# Mutating a nanobody against a HIT domain-containing protein

A lone arginine stands out among the acidic and nonpolar side chains at this site on the target, a HIT domain-containing protein from Alphaproteobacteria. The binder is a nanobody (VHH) of 117 residues. All structures and binding outcomes here come from computation, not from experiment.

Target sequence: MDRRLLDVSYPVVELETAVVRLWRDFTHPGRALLIPLAEVREIHDLEAEDYFLLMAELRRLSRVLARLYQADKMNLACFGNQVPWLHWHVIPRRRDDAQWPLSVWEELPDPSPVDDEVLAEHAERLHWALLDDDGEMS

Starting nanobody: EVQLVESGGGLVQPGGSLRLSCVGSGRSLSDFDLGWYRQAPGQEPEFLARILRLGRIYYADSVKGRFTISRDLAKSTVYLQMDYLKPEDTAVYYCNALNTMEDYEAWGQGTQVTVSS

This is the structural model for those sequences.
């Protein structure tokens, strides 16, 4: 796994096809990475079955983050110009956030990192919410 | 930490088969996504196959249908069965253990595979 993805994020959970990691800078709390464990560069390099399973996990992550962080909109982005290992940014947006209505890549604000303790608390909450959204019954 | 040792490499004729083994020690292989890579001199490492902790398997297009990854967790071993070998499969083959929850990755020392008459 490319260390540039690991260095900017905090581990949350390994799903069936991908890992979920939480972005360390909290300019947009709940910003996450979805990183397929298939080492491919492009979505069209995935077999159809793997693509559908990955998209189901992306959809689930987006729904859970929107709920947990009370998003007004979700932004989903997949680039790879610097880090070619396929990955998505999954970003809860709020109308009062620092960059609304711009993308998070425009007019970059000063960094807002948080302590590992805060990251761990958010990661645990996200992990549990992903399990519940998978249809778990009490 | 986990230590990985590959074996089963060697010289084989084109069209032949080899089975590589990778034995892990120090820690259970059930904690890892397990993979095989290869590298020819002067080339970047090439991903070949991975078996995820939860059991899903991926193959690179270059080896799909010819190579098969498997594991025996009770024997702390991951395997690569290689069939219909070609001269371009000549490389050093590496076993890999990945745990992204711990930001941890381990590699074996490699085993040479040479496909030539």

Numbering is sequential along each chain and follows no antibody scheme. That arginine, target Arg21, forms a salt bridge with Asp103 in the nanobody's CDR3. CDR2 meets the target's Glu14, Glu16, Leu37, Ala38 and Asp50, while the framework reaches its Glu39 and Glu47. Each mutant is made from, and compared with, the current lead, which is initially the starting design.

## 1. D103Y

According to the prediction, D103Y makes the binder far worse at holding the target. Tyrosine replaces the CDR3 carboxylate that pairs with target Arg21 with a large, neutral ring. The mutant cannot be placed reliably on the target, so the lost charge and added bulk are only inferred causes. The starting design remains the lead.

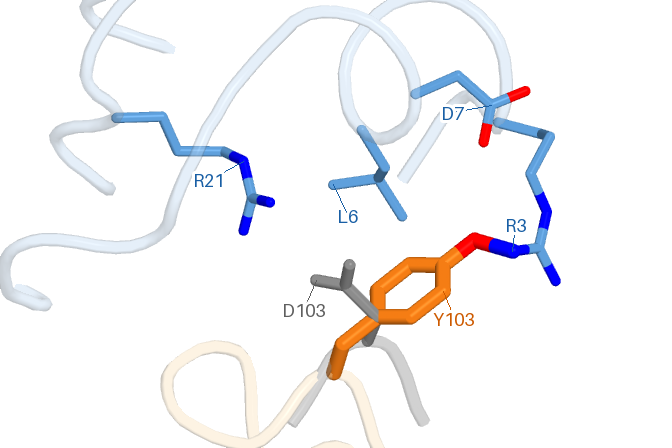
D103Y near target Leu6 and Arg21, with the old side chain in gray, the new one in orange and target residues in blue. Only one of the repeated predictions is pictured each time, with dashes for its possible hydrogen bonds; the text follows the consensus of the predictions, so the two can differ.

## 2. D31E and T100V

Predicted binding by the D31E/T100V mutant surpasses that of the current lead. CDR1 position 31 has no stable target contact with either acid. In CDR3, Thr100 lies against target Met1 and makes a backbone hydrogen bond to Arg21. Val100 loses that bond but keeps Met1 and reaches Glu14 and Val19. Binder Arg50 also gains a salt bridge to target Glu39, and binder Asp103 a contact with target Leu6.

Exchanging a hydroxyl for a methyl plausibly suits this partly nonpolar surface, although this mutant alone cannot separate the two mutations. Both are carried forward.

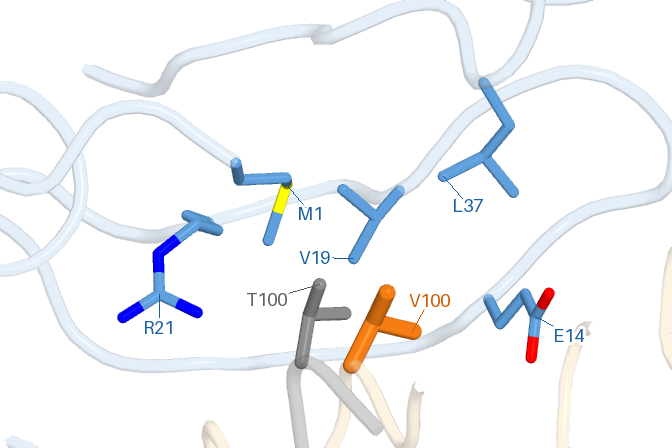
T100V among target Met1, Glu14, Val19, Arg21 and Leu37.

## 3. D33N

In the model, the D33N mutant looks like a better binder than the current lead. Asp33 in CDR1 places a negative charge close to target Glu14, whereas Asn33 hydrogen-bonds to it. An amide of nearly the same shape thus appears to turn repulsion into attraction.

Binder Val100 and Met101 gain contacts with target Leu37 and Glu14, respectively, while the Arg50 salt bridge to target Glu39 and the Tyr58 contact with target Leu37 disappear. D33N joins the lead.

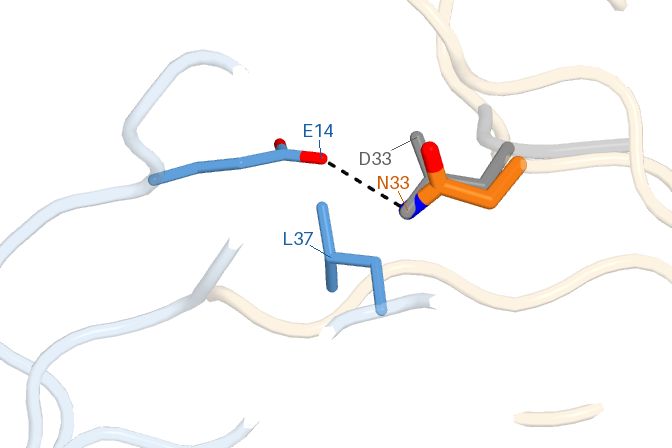
D33N beside target Glu14 and Leu37.

## 4. L54I, Y58F and D103T

The affinity of the L54I/Y58F/D103T mutant is estimated to be far lower than that of the current lead. In CDR2, Ile54 loses the faint contact of Leu54 with target Leu15 and Glu16. Phe58 keeps the tyrosine's contacts with target Ala38 and Asp50 and adds Thr17 and Leu37. In CDR3, Thr103 offers target Arg21 a neutral hydrogen bond in place of a salt bridge.

Binder Arg56 also loses its salt bridge to target Asp50. Weaker charge pairing may outweigh the extra ring contacts, but no single mutation can be blamed. None is kept.

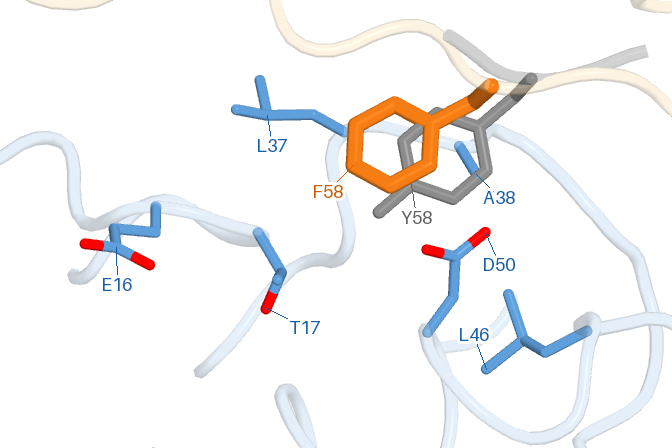
Y58F near target Thr17, Leu37, Ala38 and Asp50.

## 5. V100E and D103L

Against the target, V100E with D103L is expected to make for a much worse binder. No dependable bound structure emerges. Judging from the lead, Glu100 would bring a negative charge up to target Glu14 and the nonpolar Val19 and Leu37, while Leu103 could not pair with target Arg21. Either CDR3 mutation could be costly, and both are dropped.

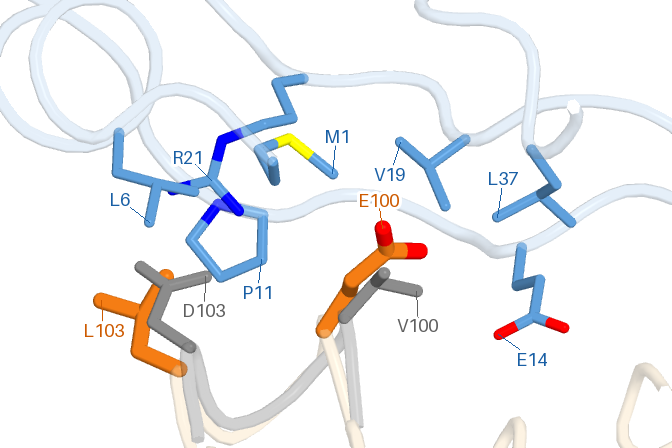
V100E and D103L with target Leu6, Glu14, Val19, Arg21 and Leu37.

## 6. N33L and L54F

The N33L and L54F mutations together are roughly neutral with respect to predicted affinity. Leu33 gives up the hydrogen bond to target Glu14 and rests against Leu37. Phe54, like the leucine before it, only grazes the target around Leu15 and Glu16. Binder Arg50 regains its salt bridge to target Glu39, while binder Asp61 approaches the like-charged target Glu47. Gains and losses may cancel, and the lead is unchanged.

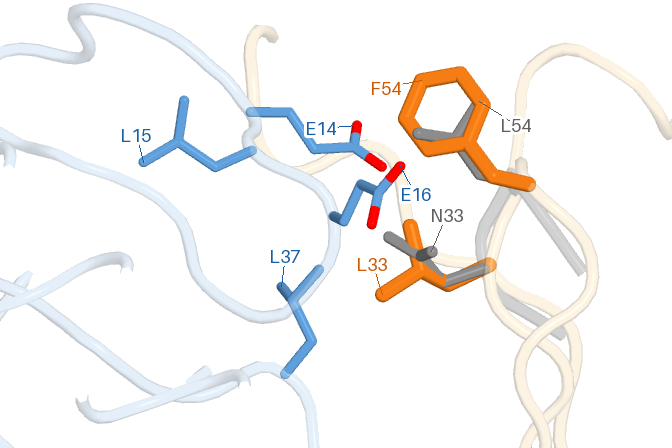
N33L and L54F near target Glu14, Leu15, Glu16 and Leu37.

## 7. M101V

According to the prediction, M101V makes the binder worse at holding the target. Met101 in CDR3 lies along the target strand formed by Pro11, Val12, Val13 and Glu14, whereas Val101 reaches only Val13. Binder Asp103 also loses its contact with target Leu6. Nonpolar character alone seems insufficient here, as the short, branched valine cannot cover the same surface as a flexible methionine. Met101 stays.

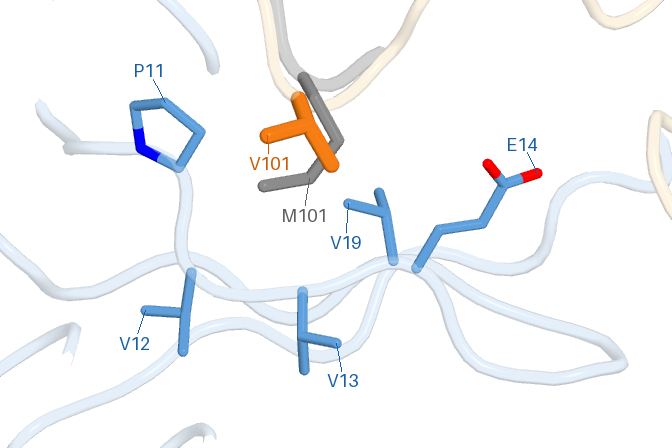
M101V against target Pro11, Val12, Val13 and Glu14.

## 8. L52N, Y58E and D103T

Modelled binding by the L52N/Y58E/D103T mutant trails far behind that of the current lead. Its placement is too uncertain to assign contacts. In the lead's arrangement, Asn52 would put a polar amide against target Leu37, Glu58 would replace a ring with an acid beside target Asp50, and Thr103 would remove the charge facing target Arg21. Their separate costs are unknown, and all are discarded.

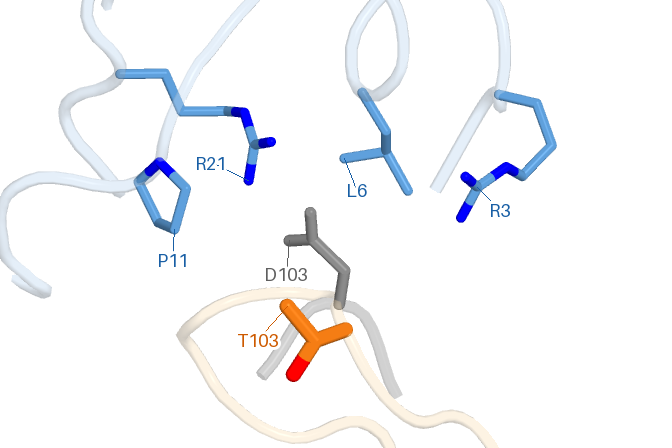
D103T near target Leu6 and Arg21, with the mutant laid onto the earlier design's pose.

## 9. R50H, L52I and E105R

The R50H/L52I/E105R mutant looks, by computation, like a much worse binder than the current lead. In CDR2, Arg50 hydrogen-bonds to the backbone of target Leu37, but His50 only brushes that residue. Ile52 preserves the leucine's contact with target Leu37. In CDR3, Arg105 trades the glutamate's hydrogen bond to the target Met1 backbone for a salt bridge with Glu39.

The new charge pair does not rescue the combination, and the responsible mutation cannot be singled out. The lead stays as it is.

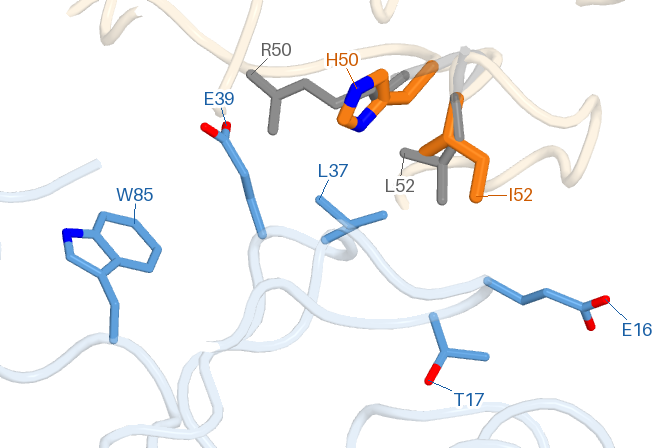
R50H and L52I near target Thr17, Leu37, Glu39 and Trp85.

## 10. D103L

The D103L mutant's affinity is estimated to be far lower than that of the current lead. Leu103 still touches target Leu6 but cannot form the salt bridge to Arg21. The effect extends to the framework, where Tyr37 and Phe47 both lose hold of target Glu39.

Made alone, this mutation suggests that the aspartate helps to seat the whole nanobody, and that a nonpolar contact is no substitute. Asp103 is retained.

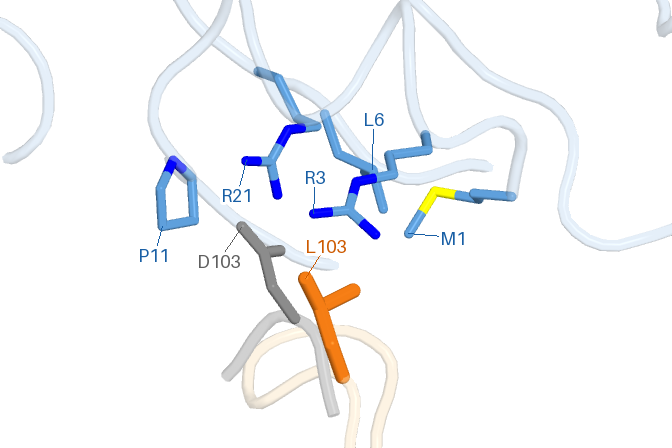
D103L beside target Leu6, Pro11 and Arg21.

## 11. V100T

Against the target, V100T makes for a worse binder in the prediction. The restored threonine hydrogen-bonds to target Glu14 and touches Met1 and Val19, but lacks the valine's contact with Leu37. Binder Met101 also loses its contact with target Glu14.

The two side chains are similar in shape, so nonpolar contact appears to be worth more here than a hydrogen bond. This reversal also supports T100V as a contributor to the gain in mutant 2. Val100 stays.

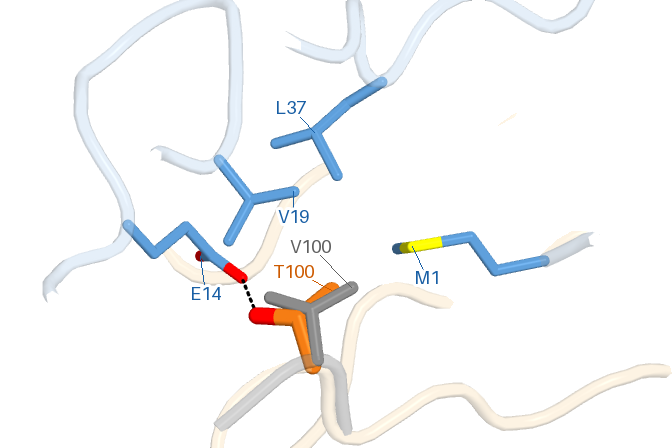
V100T among target Met1, Glu14, Val19 and Leu37.

## 12. E105N

The E105N mutation sharply reduces predicted affinity for the target. Glu105 hydrogen-bonds to the backbone of target Met1, while the shorter, neutral Asn105 makes no lasting contact. A renewed salt bridge from binder Arg50 to target Glu39 does not compensate.

A carboxylate may suit the positively charged amino terminus of the modelled chain, which would also fit the result for the mutant containing E105R. The contacts alone do not fully explain so large a drop. Glu105 is kept.

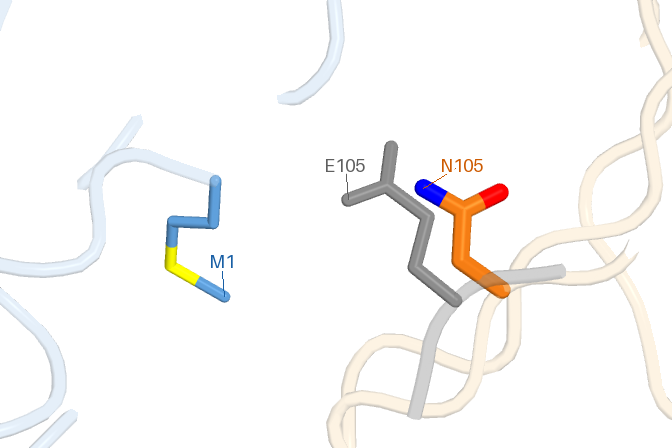
E105N near target Met1.

## 13. N33R, L54Y and D103E

According to the prediction, N33R, L54Y and D103E together make the binder far worse at holding the target. The model settles on no trustworthy complex. Arg33 could in principle pair with target Glu14 but is much larger than asparagine, and Tyr54 adds bulk at the edge of the interface. Glu103 keeps the charge facing target Arg21 on a longer side chain. Geometry may therefore matter as well as charge, though these effects cannot be separated. None is carried forward.

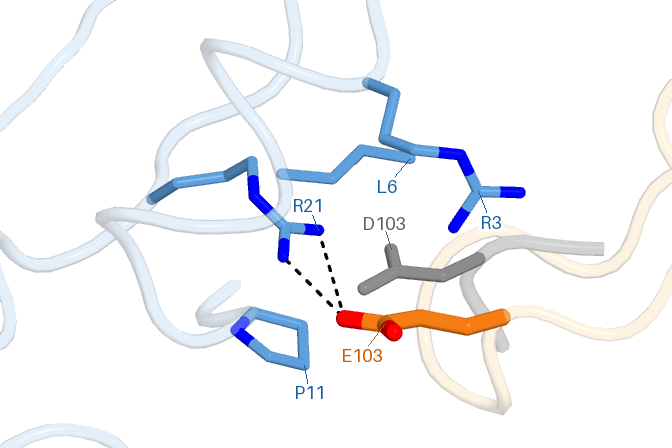
D103E near target Leu6, Pro11 and Arg21.

## 14. S28T, R50V and L52T

Computed binding by the S28T/R50V/L52T mutant surpasses that of the current lead. CDR1 position 28 makes no consistent target contact before or after. In CDR2, Val50 exchanges the arginine's hydrogen bond to the target Leu37 backbone for contact with Ala38, and Thr52 maintains contact with Leu37. Binder Arg56 now also lies against target Glu16.

Smaller, branched side chains may let CDR2 fit more closely over this target loop, but the gain belongs to the set. All three mutations enter the lead.

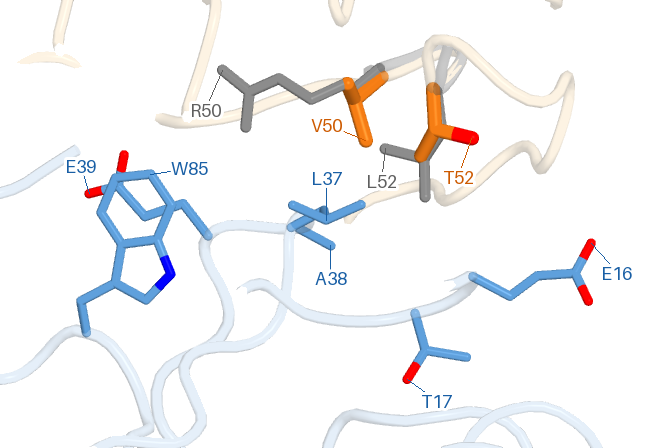
R50V and L52T near target Glu16, Leu37, Ala38 and Glu39.

## 15. N33L and T52L

The N33L/T52L mutant looks like a worse binder than the current lead in the model. Both leucines contact target Leu37, and position 33 no longer hydrogen-bonds to target Glu14. Binder Arg56 loses its contact with target Glu16, and binder Glu105 its bond to the target Met1 backbone.

Because N33L appears in mutant 6 without a net cost, crowding by the paired leucines is one possible explanation, although the surrounding residues also differ. Asn33 and Thr52 remain.

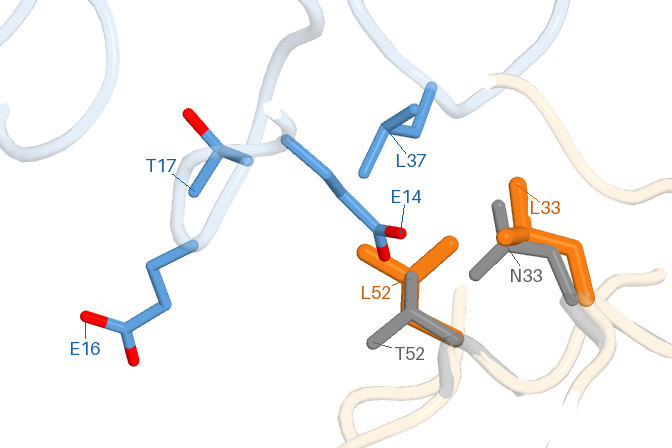
T52L and N33L around target Glu14, Glu16, Thr17 and Leu37.

## 16. N33L and L54G

The affinity of the N33L/L54G mutant is estimated to be far lower than that of the current lead. The nanobody adopts a different pose, with Leu33 against target Trp128 and Asp132, and Gly54 skimming Asp132 and Asp134. Losing the hydrogen bond to target Glu14 while making CDR2 more flexible may undermine the original fit. The relocated contacts do not establish the cause, and neither mutation is kept.

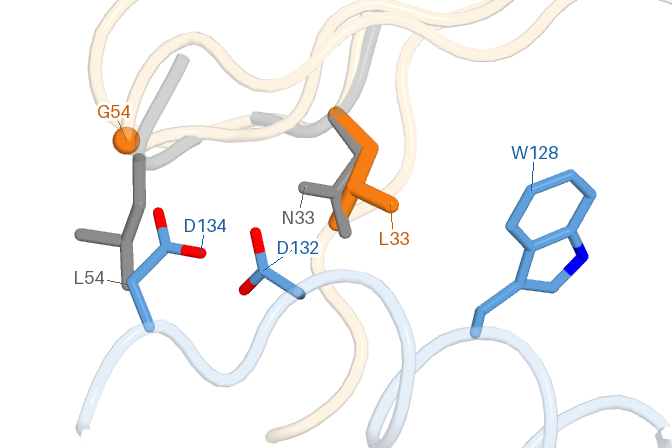
N33L and L54G near target Trp128, Asp132 and Asp134, with the old binder laid onto the new pose.

## 17. R56Q

Against the target, R56Q is predicted to make for a much worse binder. In the lead, CDR2 Arg56 lies against target Glu16 and forms a salt bridge with Asp50. The mutant has no well-defined binding position. Glutamine is shorter and uncharged, so this acidic patch probably depends on a long, positive partner. Arg56 is retained.

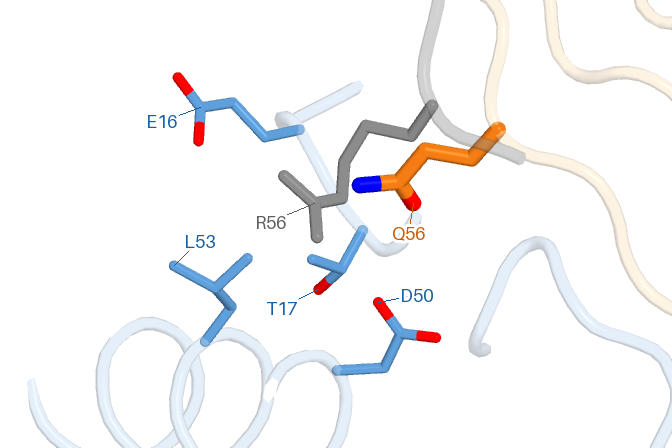
R56Q near target Glu16, Thr17, Asp50 and Leu53.

## The resulting design

The best design overall is mutant 14, which carries S28T, D31E, D33N, R50V, L52T and T100V. It is predicted to bind far better than the starting nanobody, and its interface is modelled with confidence.

Final nanobody: EVQLVESGGGLVQPGGSLRLSCVGSGRTLSEFNLGWYRQAPGQEPEFLAVITRLGRIYYADSVKGRFTISRDLAKSTVYLQMDYLKPEDTAVYYCNALNVMEDYEAWGQGTQVTVSS

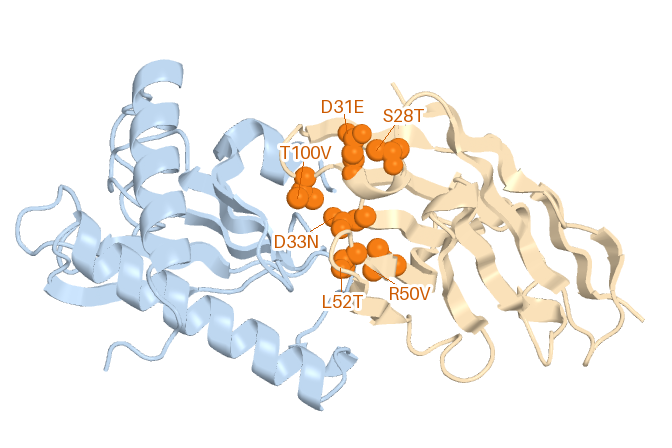
The whole final complex, with the target in pale blue, the binder in pale orange and side chains that differ from the start as orange spheres.

## What the target wants from a binder

The predictions favor charges matched to their local partners: binder Asp103 for target Arg21, Arg56 for the target's Glu16 and Asp50 patch, and Glu105 for the target Met1 backbone. Neutral replacements at each position bring large predicted losses.

They also favor well-fitted nonpolar side chains in CDR3, with Val100 against target Val19 and Leu37 and a long Met101 along the strand from Pro11 to Glu14. Beside target Glu14, neutral Asn33 is preferred to aspartate. Compact Val50 and Thr52 suit the target's Leu37 and Ala38 loop, though they are supported only as part of a combination.

Binder Arg53 and Lys64 form salt bridges with target Glu14 and Glu47, and binder Tyr37 and Phe47 hold target Glu39, but none of these is tested by mutation. Binder Tyr58 covers target Ala38 and Asp50 and is never changed alone.

The predictions argue against placing acids near target Glu14, shortening position 101, making position 100 polar, or giving up an established charge pair for extra nonpolar contact.